# Designing a minibinder against an acyl-CoA thioester hydrolase

How does a small protein hold on to exposed β-strands? Their backbone groups need hydrogen-bond partners, their nonpolar side chains favor burial, and nearby charges must be compensated if they lose their water. This is the problem posed by our target, an acyl-CoA thioester hydrolase from Jiangellaceae. All complexes here are computer models, and all binding outcomes are predicted from them, not measured.

Target sequence: MRHVYECSVRFDDLDAFGHVNNVTFAEYLQEARVDFAHRQLTTSGETPHEGSVVVHQSIDYLAPVPFRTEPLHVEVWVTRVGTTSFEVAYEVKDESTLFARATGVLVAFDVRSNTPRPVSPAEREVLERFHEPPT

Starting binder: HESLEARLRREARETVAAARREDPDLRPLTRIREGPPEPAPADTGKQFRVVRFQLRNDRRSADVFVIFTHQGAPIGAVQFQN

Co-folded model of the target and the binder:
């Protein structure tokens, strides 16, 4: 299953040519991760979202995004779950166009001790629901 | 003077070497590819730095990420087997 974040394009996201800046795509991915954590991980109720660190990210820019009033859909899903880390994939799209494809490796993090921590059993259960193996 | 990048690489290599000595799952992975130090943003708004190592042999591979504060103090290493 994939988590879907509806992402607004803000006027300030545009470059001088009227398209979403490549740096802004990374911000959309971050927004989608935060939305995923808030709606799926915190709502599972056992462990508050304590944070994660993005230790690796790749983005393929496939089509430009002009200014638009319709939201983009940022899909997020899990491709692998480790002991303290997990891998996610993203698509930034609308009904007709795939604008970007991305991957990320995240490390579960304890904000109080400022150290990596194990993925909790509750978090693992949610991550597994959103798991789609690569094919 | 040692640059921040050079210090991060040196400390990351030491961390990976120690991890390989202590972990029998990593010890057989003798081919090592070191990546450059990269930014690693956190959901809390803090910014960290990370050095990625890809460890492999003929049968399997693993990634080791060595994570540092913005000032370059180490905070942990995390492995991810492929």
């Amino acid at each position: 299953m994939r988590h879907v974040y509806e992402c607004s394009v803000r006027f300030d996201d545009l470059d001088a040519f009227g398209h979403v800046n490549n740096v802004t795509f990374a911000e959309y991915l971050q927004e989608a991760r935060v939305d995923f954590a808030h709606r799926q991980l915190t709502t599972s109720g056992e462990t508050p979202h304590e944070g994660s660190v993005v230790v690796h990210q790749s983005i393929d820019y496939l089509a430009p995004v002009p200014f638009r009033t319709e939201p983009l859909h940022v899909e997020v899903w899990v491709t692998r779950v480790g002991t303290t880390s997990f891998e996610v994939a993203y698509e930034v799209k609308d009904e007709s166009t795939l604008f970007a494809r991305a991957t990320g490796v995240l490390v579960a993090f304890d904000v109080r001790s400022n150290t990596p921590r194990p993925v909790s059993p509750a978090e693992r259960e949610v991550l597994e629901r959103f798991h789609e193996p690569p094919t | 003077h040692e640059s921040l990048e050079a210090r991060l690489r040196r400390e990351a290599r030491e961390t990976v070497a120690a991890a390989r000595r202590e972990d029998p799952d990593l010890r057989p992975l003798t081919r090592i590819r070191e990546g450059p130090p990269e930014p690693a943003p956190a959901d809390t708004g803090k910014q960290f730095r990370v050095v990625r190592f890809q460890l492999r042999n003929d049968r399997r591979s693993a990634d080791v990420f060595v994570i540092f504060t913005h000032q370059g103090a180490p905070i942990g290493a995390v492995q991810f087997q492929n």

Initially, binder P41 and D43 form backbone hydrogen bonds with target V54 and S52. Binder F48, V50, F65, I67, I75 and V78 cover a largely nonpolar patch made of target V53, V55, H56, V107, F109 and P116. Binder F80 rests against target R80 and E87.

## 1. P41V + F53Y + G76A

What follows from small changes to three binder strands?

Prediction: The mutant is inferior to the starting design by the score. Binder P41 originally hydrogen-bonds to and packs against target V54, while binder G76 grazes target P116 and binder F53 has no steady partner. The mutant has no reliable placement, so contacts cannot identify the cause.

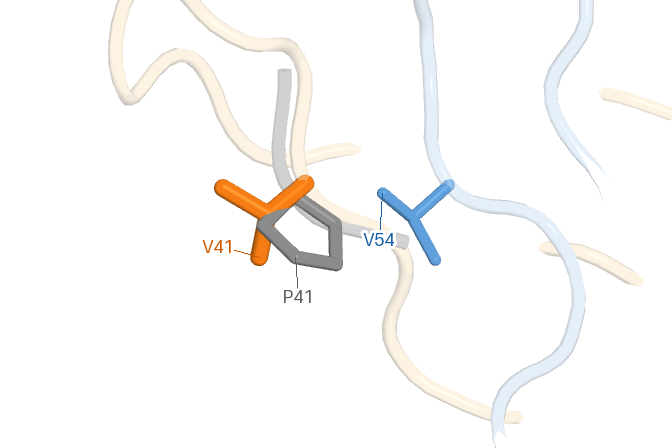
P41V beside target V54, with the old side chain gray, the new one orange and target residues blue. These views use one predicted model apiece and draw its polar contacts as dashes; some don't hold up in repeat predictions, and the text doesn't count them.

## 2. P41I + F65Y

What if the proline becomes isoleucine and a ring in strand 4 gains a hydroxyl?

Prediction: The computed effect is negative. Binder F65 starts against target V55 and H56, but the mutant's binding mode is uncertain. Burying an unpaired hydroxyl may be costly, although neither mutation is tested alone.

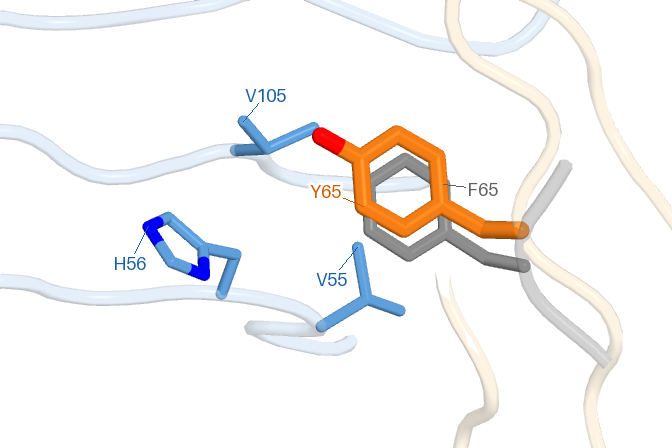
F65Y with target V55, H56 and V105.

## 3. A40F + K46H + F48E

Can strand 2 gain a phenylalanine while strand 3 takes histidine and glutamate?

Prediction: Modeled binding is reduced. Binder A40 and K46 only brush the target, whereas binder F48 covers target V53 and F109. No dependable pose emerges, plausibly because a carboxylate suits that oily patch poorly.

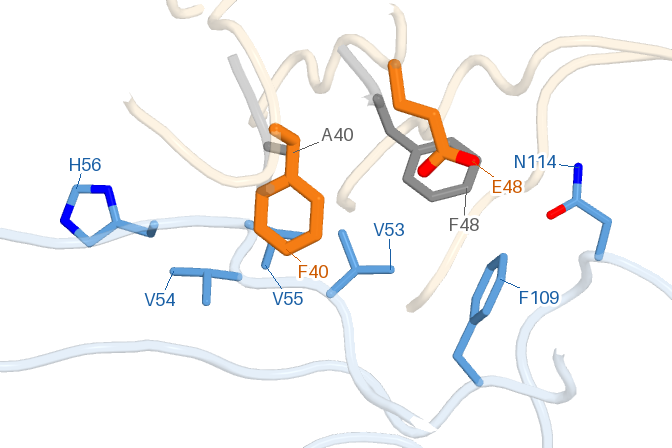
A40F + F48E laid onto the earlier design's pose, near target V53, V54 and F109.

## 4. P41D + D43L + F48V

How does the binder fare with its aspartate relocated and a ring replaced by valine?

Prediction: It is inferior by the score, so the starting design stays. The original residues contact target V54, S52, V53 and F109, but their replacements cannot be placed with confidence. Leucine cannot form a side-chain hydrogen bond, and valine covers less than phenylalanine; either could matter.

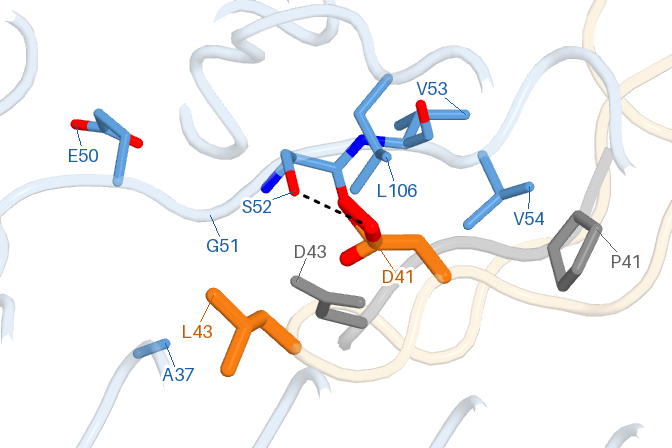
P41D + D43L near target S52, V53 and V54.

## 5. P41I + F48Y + F80M

What happens when isoleucine at 41 accompanies tyrosine in strand 3 and methionine in strand 5?

Prediction: Computed binding is improved, and all three mutations carry forward. Binder I41 keeps the backbone bond to target V54. Binder Y48 still covers target V53 and F109 and adds a hydrogen bond to N114. Binder M80 lies against target R80, S85 and F86, where phenylalanine met R80 and E87, and binder I67 now reaches target F109. Tyrosine's polar tip and methionine's flexibility may both help, but the credit cannot be divided.

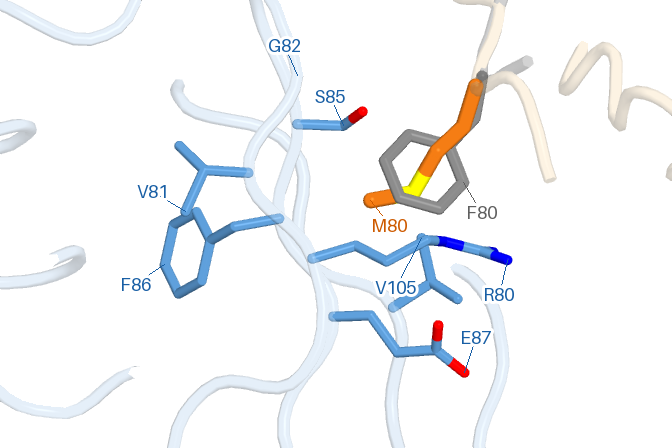
F80M among target R80, S85, F86 and E87.

## 6. A42N + T44G

Where strand 2 runs into a loop, what do an amide and a glycine do?

Prediction: The modeled effect is strongly positive, making this the best design so far. Binder A42 only skims target S52 and V53; asparagine hydrogen-bonds to the backbones of target E50 and S52 and packs against E50. Binder G44 lightly touches target H49 and E50, where threonine had no steady contact. Between them, binder D43 trades a hydrogen bond to target S52 for one to Q30. Glycine may let the loop settle while the amide anchors it.

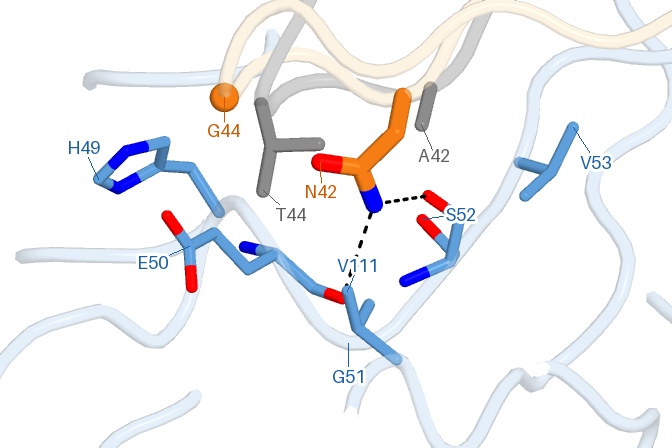
A42N + T44G beside target H49, E50 and S52.

## 7. D43A + F65Y + M80I

Suppose the loop loses a charge, strand 4 gains a hydroxyl and methionine becomes isoleucine?

Prediction: Expected binding is greatly reduced. Binder D43 hydrogen-bonds to target Q30, forms a salt bridge with R33 and packs against V34 and H49; alanine keeps only H49. Binder I80 retains only target S85, and the backbone bond to target V54 disappears. Binder Y65 keeps its predecessor's partners, so the other two mutations seem the likelier causes.

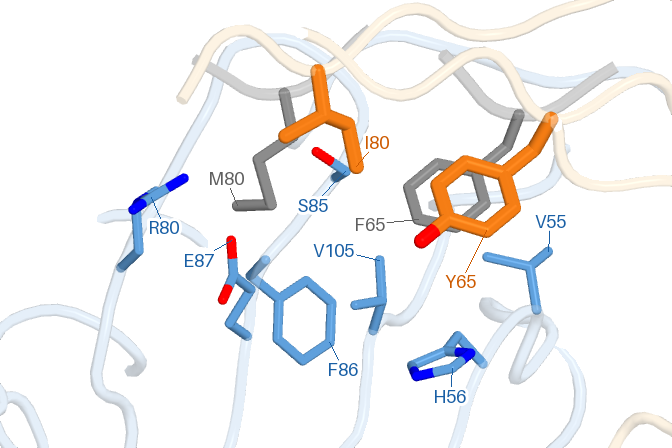
M80I + F65Y with target V55, H56, R80 and S85.

## 8. K46E + Y48T

How does strand 3 respond to a charge reversal and a smaller hydroxyl-bearing residue?

Prediction: By the score, the mutant is far inferior. Binder K46 merely grazes target V111 and N114, while binder Y48 covers target V53 and F109 and bonds to N114. No convincing complex results; threonine is probably too short to do both of tyrosine's jobs.

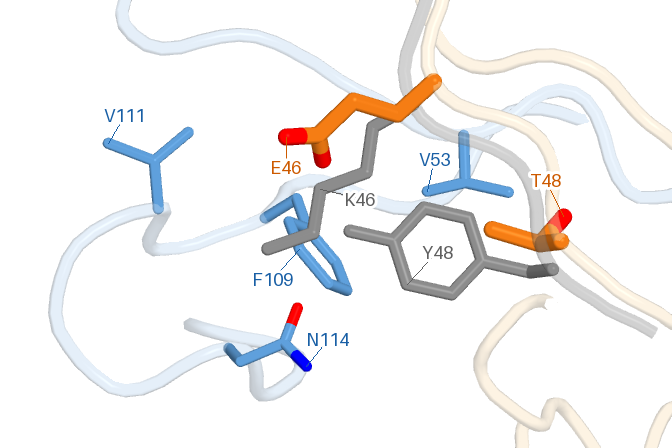
Y48T + K46E near target V53, F109, V111 and N114.

## 9. I41V + I67F

What if one isoleucine shrinks and another, in strand 4, becomes aromatic?

Prediction: The computed effect is strongly negative. Binder V41 preserves the backbone bond to target V54. Binder F67 adds target V53, V55 and P116 to isoleucine's partners, V107 and F109. Yet binder F65 loses target H56, and binder I75 loses target F109. The ring may gain its contacts by displacing its neighbors.

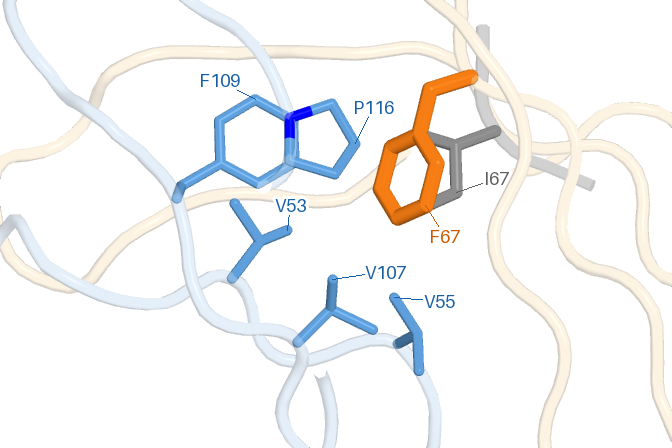
I67F among target V53, V55, V107, F109 and P116.

## 10. V50M + R52S + F65W

What comes of enlarging two nonpolar side chains in the central strands while shortening an arginine?

Prediction: Modeled binding is sharply reduced. Binder M50 still meets target V55, but binder S52 loses arginine's contact with target H56. Binder W65 also leaves H56, keeping target V55 and V105 and adding S85 and V107. Binder A77 takes over target V107 and P116 from binder V78, suggesting that extra bulk shifts the sheet.

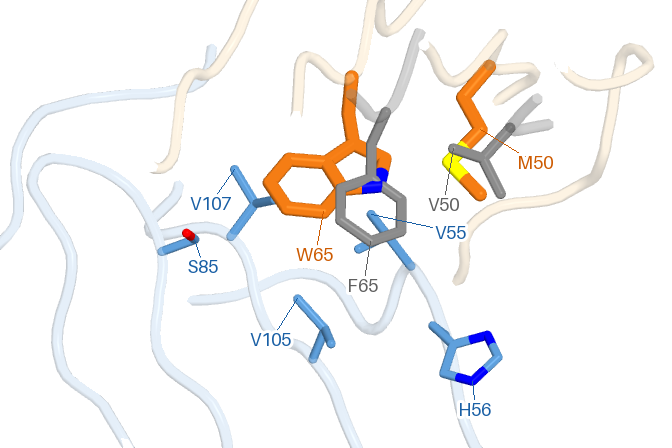
F65W + V50M with target V55, H56, V105 and V107.

## 11. D43N + Y48E + I75E

Does it matter if the loop aspartate turns neutral while strands 3 and 5 gain acids?

Prediction: This mutant is far inferior by the score. Asparagine cannot reproduce the salt bridge to target R33, and both glutamates replace residues covering target F109. With no trustworthy pose, lost charge pairing and lost nonpolar cover remain inferences.

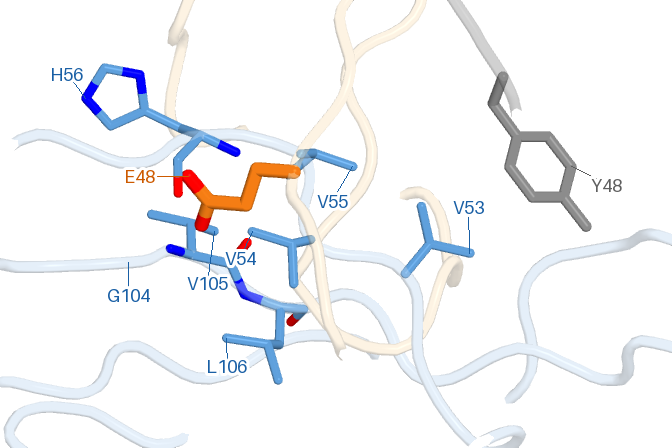
Y48E laid onto the earlier design's pose, with target V53, V54, V55 and H56.

## 12. G44N + V50I + Q79E

What about replacing the loop glycine, enlarging a valine and adding an acid to strand 5?

Prediction: A large negative effect is computed. Beforehand, binder V50 sits against target V55, while binder G44 and Q79 make only glancing contacts. The mutant finds no clear placement. A stiffer loop or crowding at target V55 is possible, but unresolved.

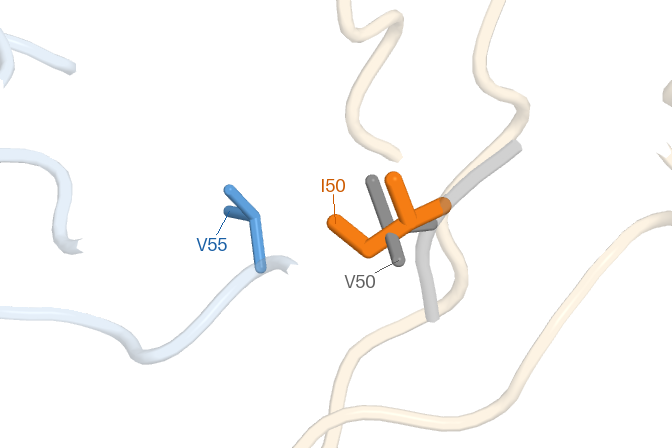
V50I beside target V55.

## 13. K46E + V78I + Q81E

How do two new glutamates and a larger branched residue in strand 5 fare?

Prediction: Expected binding is much reduced. Binder V78 rests on target V107 and P116, and binder K46 and Q81 scarcely reach the target. The mutant's position is uncertain, so the effects of bulk and charge cannot be separated.

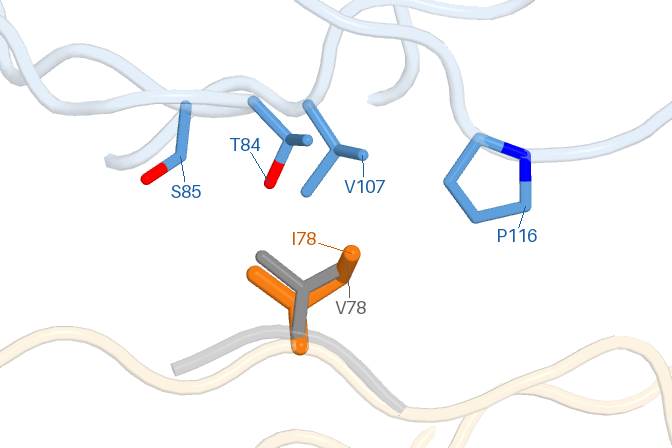
V78I near target T84, S85, V107 and P116.

## 14. P74F + Q79S

What happens when a loop proline becomes phenylalanine and a glutamine in strand 5 becomes serine?

Prediction: The mutant is superior by the score and becomes the best design so far. Binder position 74 has no steady target contact before or after, and position 79 still only brushes target S85. Elsewhere, binder D43 gains a backbone hydrogen bond with target H49. Local contacts do not explain the gain, which may be indirect.

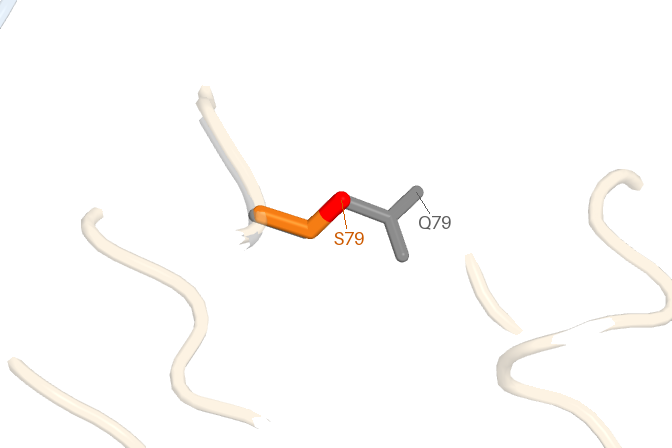
Q79S, with no target residue close enough to be drawn.

## 15. N42S + M80L

Is a smaller polar residue at 42, together with leucine at 80, an even trade?

Prediction: The modeled effect is negative. Binder S42 keeps target V53 but loses E50. Binder L80 retains target R80 and F86, trades S85 and E87 for V81 and V105, and adds a backbone hydrogen bond to R80. Binder D63 and S79 gain polar links to target R80 and S85. However, binder D43 loses target Q30, and its backbone bond moves from H49 to S52. The loop's losses may outweigh the gains.

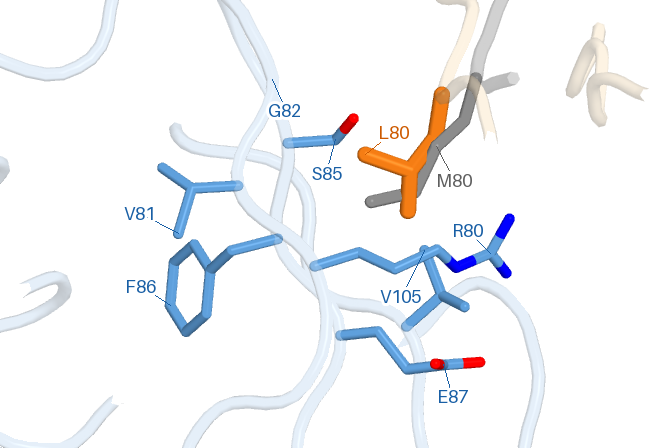
M80L among target R80, V81, F86 and V105.

## 16. Y48K + V78I + M80D

What do charges at 48 and 80 do alongside isoleucine at 78?

Prediction: Computed binding is greatly reduced, and no mutation is kept. The original residues cover target V53 and F109, V107 and P116, and R80 and F86, respectively. Aspartate could in principle pair with target R80, but E87 is also close. No reliable pose appears, perhaps because charges replace too much nonpolar packing.

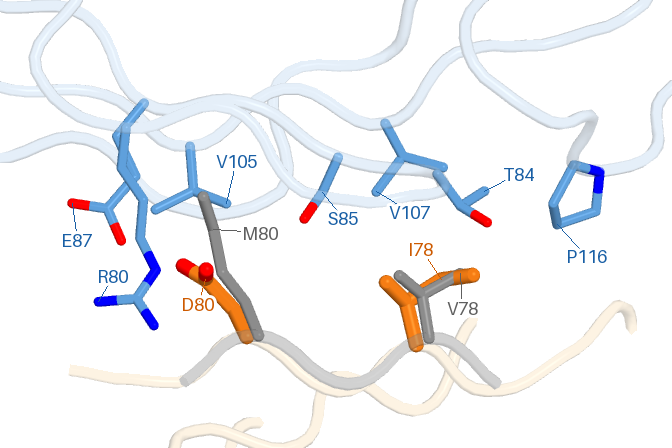
M80D + V78I with target R80, E87, V107 and P116.

## What does this target want?

The best design overall carries P41I + A42N + T44G + F48Y + P74F + Q79S + F80M. It is far superior to the start by the score, with a confidently modeled interface.

Final binder: HESLEARLRREARETVAAARREDPDLRPLTRIREGPPEPAINDGGKQYRVVRFQLRNDRRSADVFVIFTHQGAFIGAVSMQN

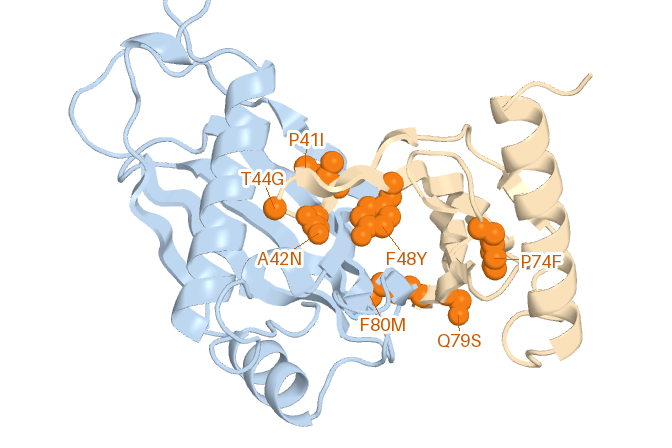
The whole final complex, with the target pale blue, the binder pale orange and side chains that differ from the start as orange spheres.

The predictions favor a closely fitted nonpolar center, with binder V50, F65, I67, I75 and V78 covering target V55, V105, V107, F109 and P116, and binder R52 against target H56. At binder position 48 they favor an aromatic ring over target V53 and F109, with tyrosine also bonding to N114. At binder position 80 they favor flexible methionine along target R80, S85, F86 and E87.

At the polar edge, the favored arrangement is a backbone bond from binder position 41 to target V54, followed by asparagine, aspartate and glycine, with the aspartate engaging target Q30, R33 and H49.

The predictions argue against enlarging the central side chains, placing small or charged residues at binder position 48, adding charge at 75 or 80, or removing the aspartate at 43. Because every mutant combines mutations, these preferences remain inferences about individual positions.